The target was an SRPBCC family protein from Gammaproteobacteria: MTQRLQICETLPLPIDVAFARLADHQRLGAALGVPVKRTRDGEGDVNGLGSVRTIGFRPLEVDETITRFDPPSRIDYRISRGSPLRDHRASIIFSANGNATEVTWNIEFDTTPRLLGPVVNRALGLGLRHALRKIGRSA

Starting antibody Fv (chains H: and L:, each numbered sequentially; target residues carry no prefix): VH: EVQLQQSGPELVKPGASVKMSCKASGYDFEDTFVHWNKQSHGKSLEWIGYIYPDYGLEGYNHKFKGKATLTVDKSSSTAYMDVRTLTSEDSAVYYCGRTVSGRKKYWGQGTTLTVSS VL: DVLMTQTPLSLPVSLGDQASISCRSSQTLQSYNVKRYVEWYLQKPGQSPKLLIYKNSNRASGVPDRFSGSGSGTDFTLKISRVEAEDLGVYYCFQFLNSGATFGGGTKLEIK

The predicted pose of the binder on its target:
């Protein structure tokens, strides 16, 4: 059963700032409270299209690859190695609202066993919403 | 060693379509982007688009939307580009290419397309 | 679309000369607090392009140290300190921004 998660937050940041903070793999990792390093540079931008971020510690590392990078409006990514999640894909969509930015984070995935899906969905939703609020409050 | 082998030259009539190939070896085909570029005789390069073989994710230069279609066959590690409704302006050398970690970029040898009455 | 304007279009040189090629983008490549980089390619006659410089100034694997790149914002430069015969060909600058990647028009480095 495919899990779908959508997180919507308004950040008190101009859209180009919001985009830059969420595009920065290391900054995103800090907001999530997990170690993150860029293990492959992207095309044209080091955090951009085709960049890979490695999350966590050995032996529990997960790779995510940026599959769309459209400043200032959209970032897509997927888990490309090391995760128990199947068919994972995600998008982060940015929309200006005056001097603030509405961020919509969409994530889809499957799990084995299927009963773990709702648990992972809830945990991920809480963690990402917290990270977005933290990114919005940073100077 | 990474290699990108492109299909041979094509001579086609206006209005037809052509499908050219780019076969990869020496790397994980599914975990990298394949870019396509056009070079008309005596002119600069134009970027056409990319395809990410896993899930067939693709992006196009707006000039080539509807003109070029990018696909992959993962079982043969081959990327394809289909160019439709050919005119003489489509006559060019077409290159496939990709980036390898460590800041190496590889290009195929090019496929020459000639559109002639 | 980001336009990349190269100058000169043709650069005749003698072997051993210094050469300098300019590339100007129609908009800053540091848009949206996201830093973008220029790449430089050399295409020799009858060959596909080969990467020389990435991230504005880093030499690609196997590229001699007589090649150097510099610049930021809208203005980027490729320099060759001492031109050798193997350096002859057409040079292109390149940027990748969203689905709007663009090459410069090219600079032909040739013996005068």
């Amino acid at each position: 059963m495919t899990q779908r998660l959508q997180i919507c937050e308004t950040l008190p940041l101009p859209i180009d700032v919001a985009f830059a903070r969420l595009a920065d793999h290391q900054r995103l990792g800090a907001a999530l409270g997990v170690p993150v390093k860029r293990t492959r540079d992207g095309e044209g931008d080091v955090n951009g299209l085709g960049s890979v971020r490695t999350i966590g510690f050995r032996p529990l590392e997960v790779d995510e690859t940026i599959t769309r990078f459209d400043p200032p409006s959209r970032i897509d990514y997927r888990i490309s190695r090391g995760s128990p999640l199947r068919d994972h894909r995600a998008s982060i969509i940015f929309s200006a609202n005056g001097n603030a930015t509405e961020v919509t984070w969409n994530i889809e995935f499957d799990t084995t066993p299927r009963l773990l899906g709702p648990v992972v969905n809830r945990a991920l939703g809480l963690g990402l919403r917290h990270a977005l609020r933290k990114i919005g409050r940073s100077a | 060693e990474v290699q990108l082998q492109q299909s041979g030259p094509e001579l086609v009539k206006p209005g037809a379509s052509v499908k050219m190939s780019c076969k990869a070896s020496g790397y994980d085909f599914e975990d990298t982007f394949v870019h396509w570029n056009k070079q008309s005789h005596g002119k600069s390069l134009e970027w056409i688009g990319y395809i990410y073989p896993d899930y067939g994710l693709e992006g196009y230069n707006h000039k080539f939307k509807g003109k070029a279609t990018l696909t992959v066959d993962k079982s043969s590690s081959t990327a394809y580009m289909d160019v439709r409704t050919l005119t003489s302006e489509d006559s060019a050398v077409y290159y496939c290419g990709r980036t390898v970690s460590g800041r190496k970029k590889y290009w195929g040898q090019g496929t020459t397309l000639t559109v002639s009455s | 679309d980001v336009l990349m304007t190269q100058t000169p279009l043709s650069l005749p040189v003698s072997l051993g000369d210094q050469a300098s090629i300019s590339c100007r983008s129609s908009q800053t490549l540091q848009s949206y607090n996201v830093k973008r980089y220029v790449e430089w390619y050399l295409q020799k006659p009858g060959q596909s392009p080969k990467l020389l410089i990435y991230k504005n100034s880093n030499r690609a694997s196997g590229v001699p140290d007589r090649f150097s790149g510099s610049g930021s914002g809208t203005d980027f430069t490729l320099k060759i300190s001492r031109v050798e015969a193997e350096d002859l060909g057409v040079y292109y600058c390149f940027q990748f921004l969203n689905s709007g990647a663009t090459f410069g028009g090219g600079t032909k480095l040739e013996i005068k």

All structures and binding outcomes here were computed predictions, not measurements.

## Trial 1

With glycine in place of L:Tyr32, arginine in place of L:Asn33 and phenylalanine in place of L:Tyr37, the binder was predicted to hold on about as tightly as the starting design. Neither could be placed reliably on the target, so the start remained the working design.

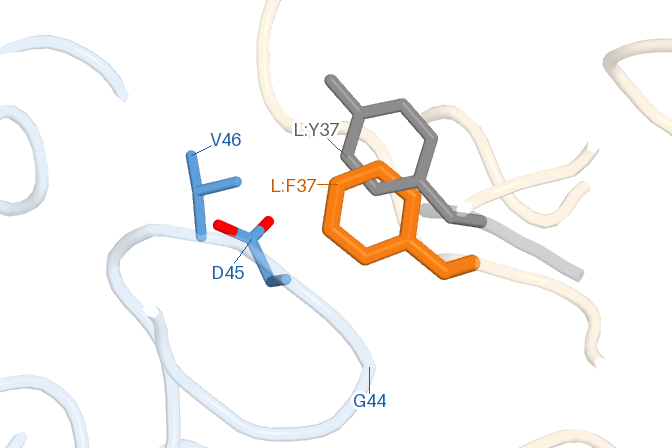
Phenylalanine (orange) in place of L:Tyr37 (gray), with target Gly44, Asp45 and Val46 (blue). Dashes in these pictures mark polar contacts in a single prediction; some don't hold up in repeat predictions, and the text doesn't count them.

## Trial 2

Our model estimated that glutamate in place of H:Tyr52, tryptophan in place of L:Tyr32 and tyrosine in place of L:Arg36 boosted binding. A defined complex emerged: H:Glu52 formed a salt bridge with Arg40, while L:Trp32 lay against Phe19, Ala20, Asp45, Phe69 and Pro71, a mostly nonpolar patch suited to a broad ring. L:Tyr36 made no lasting contact. All three changes were kept.

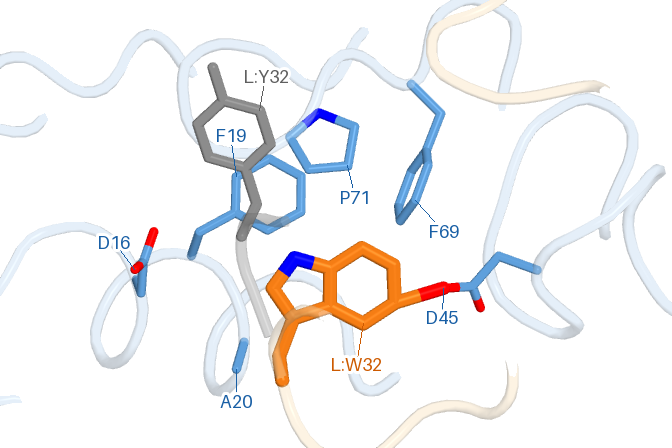
Tryptophan in place of L:Tyr32 near Phe19, Phe69 and Pro71, with the old binder overlaid on the new pose.

## Trial 3

For the variant with tyrosine in place of H:Asp31, glutamate in place of L:Phe96 and asparagine in place of L:Ser99, predicted binding was far weaker than the working design's. No reliable complex remained. L:Phe96 had rested against Glu43 and Leu49, where a carboxylate could both repel the acid and forfeit nonpolar packing. The other two positions had only grazed the target.

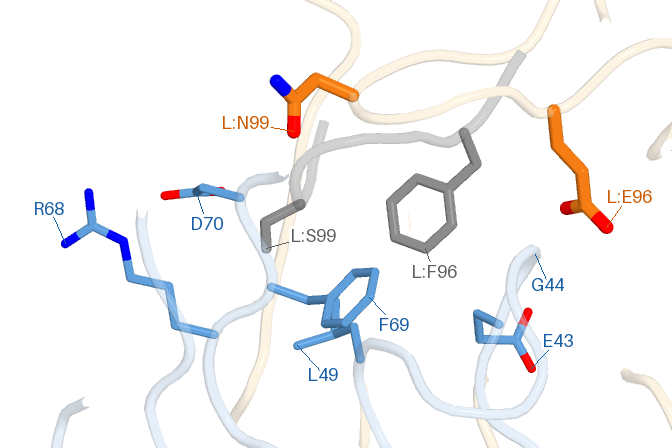
Glutamate in place of L:Phe96 and asparagine in place of L:Ser99, with Glu43, Leu49 and Asp70.

## Trial 4

With valine in place of H:Phe33 and glycine in place of both L:Val34 and L:Asn98, the binder was expected to hold on far more loosely. Its placement became uncertain. H:Phe33 had covered Glu43, Leu49 and Gly50, whereas the other two had contributed little contact. Lost packing or floppier loops may have been responsible.

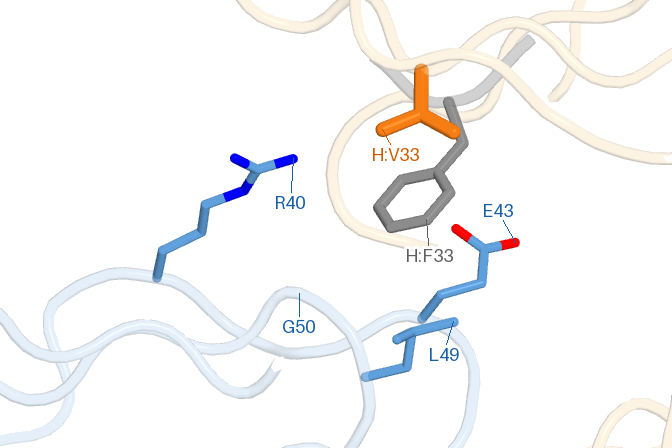
Valine in place of H:Phe33, overlaid on the earlier pose beside Glu43, Leu49 and Gly50.

## Trial 5

The model estimated that aspartate in place of H:Tyr50, isoleucine in place of H:Leu57 and tyrosine in place of L:Ser99 sharply diminished binding. H:Tyr50 had leaned on Leu49 and H:Leu57 on Thr67, but the variant found no dependable fit. Putting a charge beside hydrophobic Leu49 was one plausible cost.

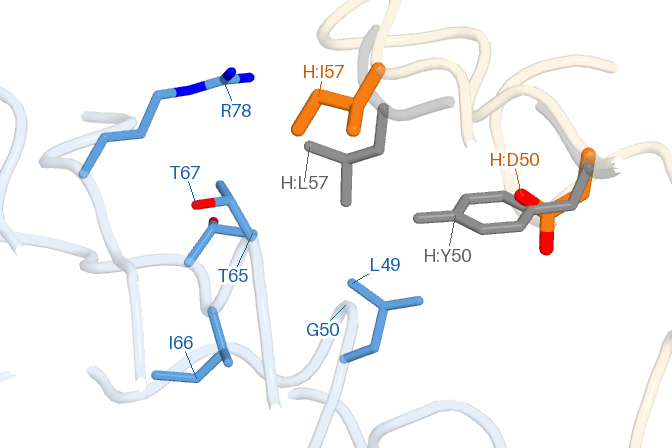
Isoleucine in place of H:Leu57 and aspartate in place of H:Tyr50, overlaid on the earlier pose near Leu49 and Thr67.

## Trial 6

For the variant with tyrosine in place of H:Phe33, glutamate in place of H:Gly56 and asparagine in place of L:Trp32, computed binding was far weaker. The complex was again unresolved. Small, polar asparagine probably covered the Phe19 patch poorly, though a hydroxyl near Leu49 or a new side chain near Arg78 could also have interfered.

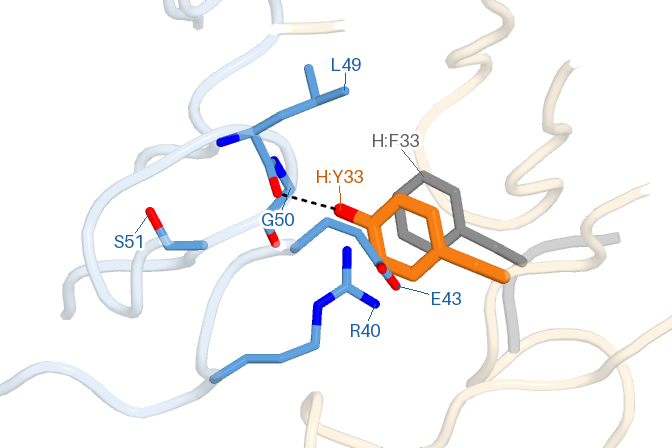
Tyrosine in place of H:Phe33, with Glu43, Leu49 and Gly50.

## Trial 7

With glycine alone in place of L:Asn98, the binder was predicted to grip more tightly, and the change was kept. Asparagine had brushed Phe69, Asp70 and Pro71, and glycine itself touched little. However, L:Leu97 now met Pro71, which L:Trp32 released, and L:Ser99 gained a hydrogen bond to Asp70. Glycine's backbone freedom probably let its neighbors settle, which also made it an unlikely sole cause of the loss in trial 4.

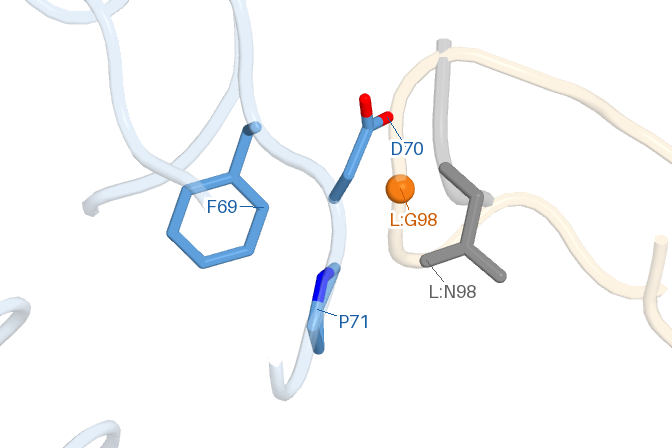
Glycine in place of L:Asn98, with Phe69, Asp70 and Pro71.

## Trial 8

Our model estimated that phenylalanine in place of H:Tyr55, glycine in place of L:Ser31 and tyrosine in place of L:Trp32 strengthened binding. H:Phe55 gave up Arg40 but retained Val52, Thr65, Ser80 and a backbone hydrogen bond to Arg78. The tryptophan had by then sat against Ala20 and Asn47; the restored tyrosine reached Phe19, Ala20 and Phe69, perhaps a better aromatic fit. L:Gly31 lost serine's faint contact with Asp45. All three were carried forward.

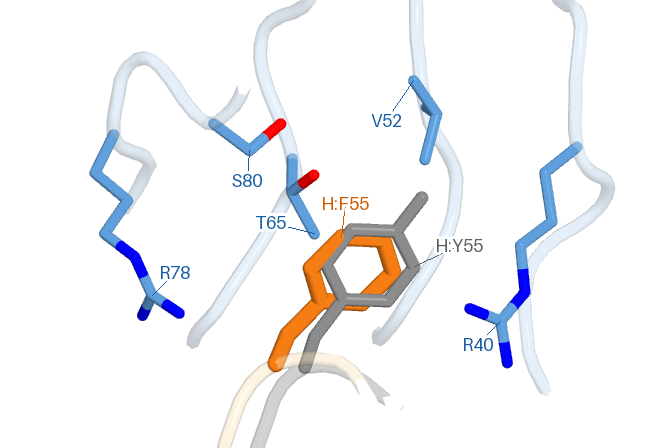
Phenylalanine in place of H:Tyr55, with Val52, Thr65, Arg78 and Ser80.

## Trial 9

For the variant with lysine in place of H:Phe33, isoleucine in place of L:Tyr32, valine in place of L:Gly98 and aspartate in place of L:Ser99, predicted binding was far weaker. It had no trustworthy placement. Two contacting rings and the flexible glycine were gone, and aspartate may have repelled Asp70, the serine's hydrogen-bond partner.

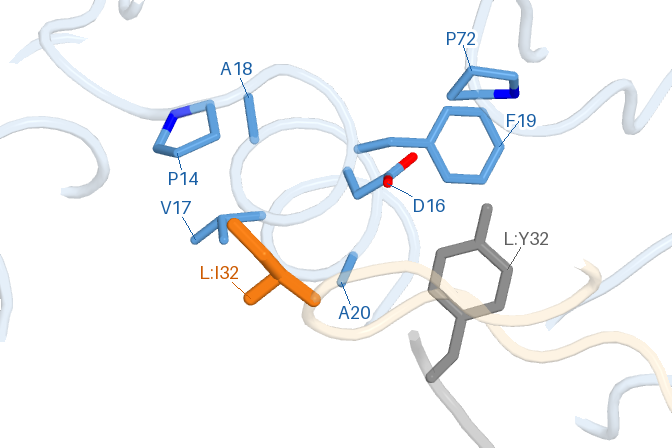
Isoleucine in place of L:Tyr32, overlaid on the earlier pose near Phe19 and Ala20.

## Trial 10

With lysine in place of H:Asp54, threonine in place of L:Tyr36, arginine in place of L:Gly98 and tryptophan in place of L:Ser99, the modelled hold was about as tight as before. The salt bridge from H:Asp54 to Arg40 disappeared, but L:Arg98 hydrogen-bonded to the Pro71 backbone and L:Trp99 spread over Leu49, Arg68 and Asp70. Gains and losses apparently cancelled, and nothing was kept.

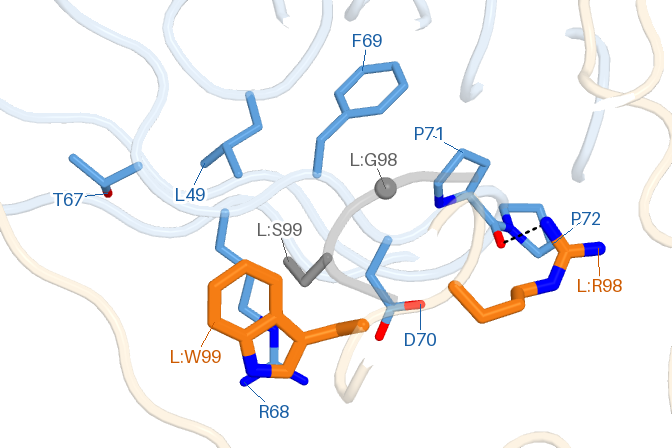
Tryptophan in place of L:Ser99 and arginine in place of L:Gly98, with Leu49, Arg68, Asp70 and Pro71.

## Trial 11

The model estimated that glutamate in place of H:Asp31, arginine in place of H:Thr99, asparagine in place of L:Gly31 and isoleucine in place of L:Leu97 diminished binding. L:Ile97 only skimmed Pro71, where leucine had fitted closely. Yet H:Arg99 turned a hydrogen bond with Glu43 into a salt bridge and L:Asn31 reached Asp16, so the contacts did not clearly explain the decline.

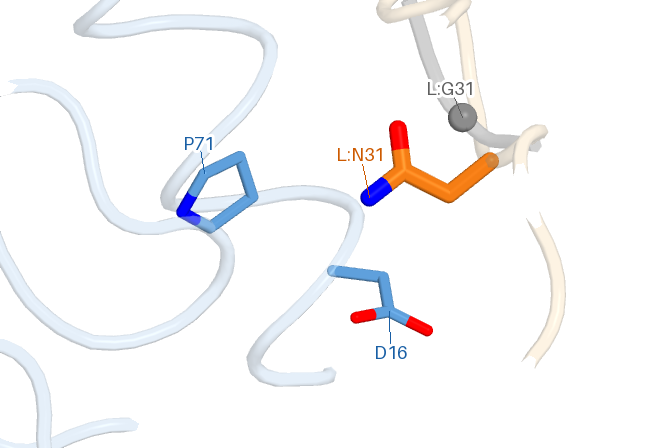
Asparagine in place of L:Gly31, with Asp16 and Pro71.

## Trial 12

For the variant with isoleucine in place of H:Glu52, arginine in place of H:Asp54, proline in place of L:Asn33 and threonine in place of L:Tyr36, computed binding was stronger, and it became the working design. The binder shifted, abandoning both salt bridges to Arg40. H:Ile52 settled against Thr67, while H:Arg54 only brushed Ser80.

Previously idle light-chain positions now engaged: L:Pro33 with Asp16, Phe19 and Pro72, L:Thr36 with Gly44, and the unchanged L:Val34 with Phe19. Broader packing seemingly outweighed the lost charge pairs, though no single change could be credited.

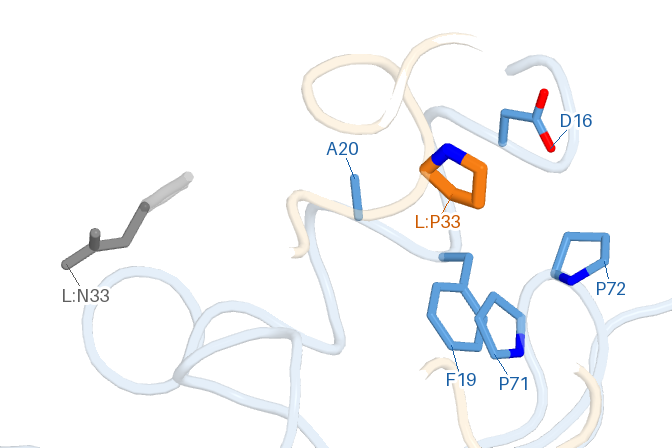
Proline in place of L:Asn33 near Asp16, Phe19 and Pro72, with the old binder overlaid on the new pose.

## Trial 13

With tryptophan in place of H:Tyr50, threonine in place of L:Gly98 and isoleucine in place of L:Ser99, the binder was predicted to hold on far more loosely. H:Trp50 still met Leu49 but lacked tyrosine's hydrogen bond to the Thr67 backbone. Both light-chain positions lost their faint contacts around Phe69, possibly because branched side chains constrained the loop.

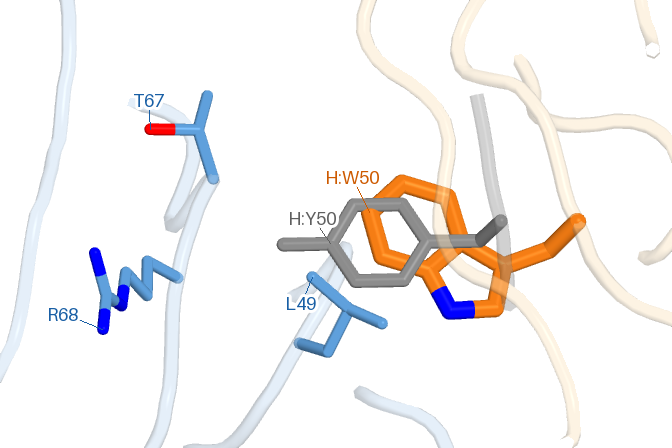
Tryptophan in place of H:Tyr50, with Leu49, Thr67 and Arg68.

## Trial 14

Our model estimated that threonine in place of H:Phe33, proline in place of H:Ser101 and phenylalanine in place of L:Tyr37 left binding essentially unchanged. H:Thr33 surrendered the packing against Leu49 and Gly50, perhaps offset by new contacts from L:Leu97 to Pro71 and L:Ser99 to Asp70. That ring thus appeared dispensable here, although the working design stayed as it was.

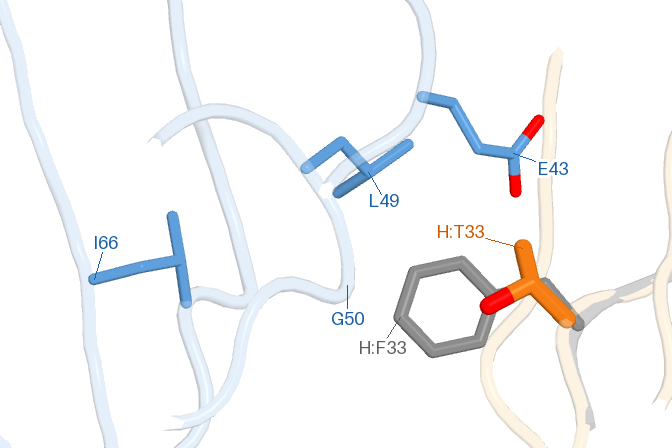
Threonine in place of H:Phe33, with Glu43, Leu49 and Gly50.

## Trial 15

For the variant with valine in place of H:Pro53, proline in place of H:Ser101 and leucine in place of L:Gln30, predicted binding was on par with the working design's. None of these positions engaged the target before or after, and contacts elsewhere were both gained and lost. The changes were not adopted.

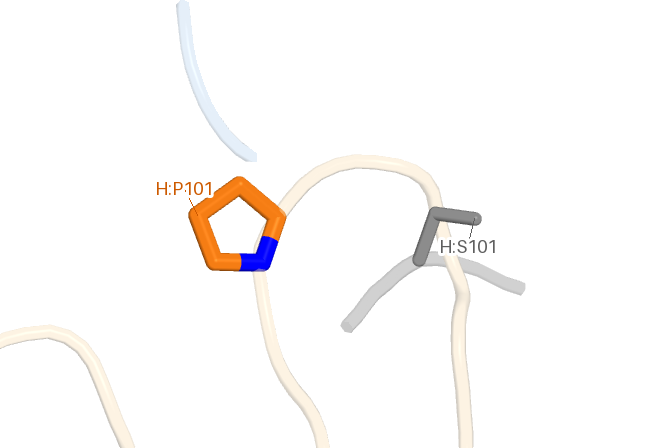
Proline in place of H:Ser101, with the old binder overlaid on the new pose and no target residue near enough to draw.

## Trial 16

With valine in place of H:Phe33, glycine in place of L:Val34 and phenylalanine in place of L:Ser99, the modelled grip was far looser. L:Val34 had nestled among Phe19, Asp45, Phe69 and Pro71; glycine merely grazed Asp45, and its neighbors lost contacts with Asp16, Gly44 and Asp45. L:Phe99 lay against Asp70. Since H:Thr33 and L:Trp99 had been tolerated, removing L:Val34 seemed the likeliest cause, though it was never tested alone.

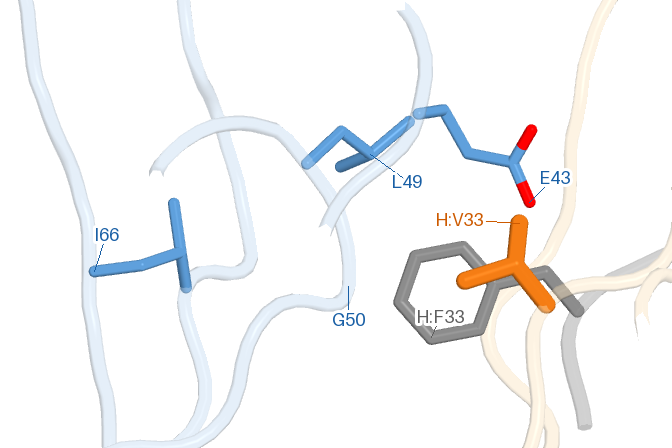
Valine in place of H:Phe33, with Glu43, Leu49 and Gly50.

## What the predictions favored

The best design overall came from trial 12: VH: EVQLQQSGPELVKPGASVKMSCKASGYDFEDTFVHWNKQSHGKSLEWIGYIIPRFGLEGYNHKFKGKATLTVDKSSSTAYMDVRTLTSEDSAVYYCGRTVSGRKKYWGQGTTLTVSS VL: DVLMTQTPLSLPVSLGDQASISCRSSQTLQGYPVKTYVEWYLQKPGQSPKLLIYKNSNRASGVPDRFSGSGSGTDFTLKISRVEAEDLGVYYCFQFLGSGATFGGGTKLEIK

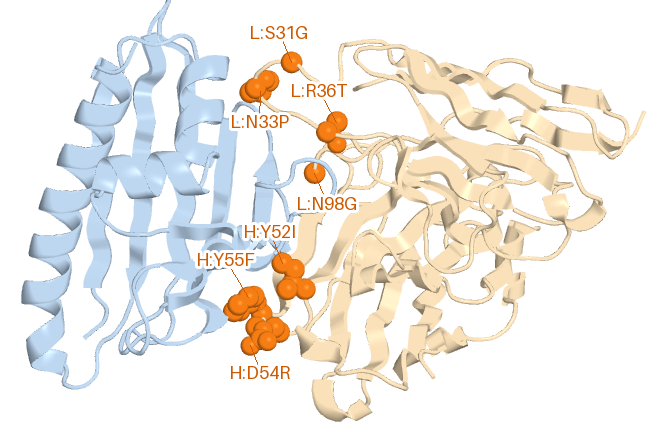
The final complex, with the target pale blue, the binder pale orange and side chains differing from the start as orange spheres.

Its predicted binding was far stronger than the start's. The predictions favored nonpolar coverage of the patch around Phe19, Ala20 and Phe69, supplied by aromatic L:Tyr32 and compact L:Pro33 and L:Val34, with small L:Thr36 against Gly44. Around Leu49 they favored the rings of H:Tyr50 and L:Phe96, joined by the more replaceable H:Phe33. Hydrophobic H:Ile52, H:Phe55 and H:Leu57 covered Thr67, and flexible L:Gly98 was the only change shown to help on its own.

Polar anchors completed the modelled interface: H:His35 to Glu43, H:Tyr50 to the Thr67 backbone, the L:Lys35 backbone to Asp45, and L:Lys55 to Asp41. Salt bridges to Arg40 were not required. On the evidence of combined changes, the predictions argued against acids in place of H:Tyr50, L:Phe96 or L:Ser99, tryptophan in place of H:Tyr50, valine or threonine in place of L:Gly98, and losing the L:Tyr32 ring or the L:Val34 side chain.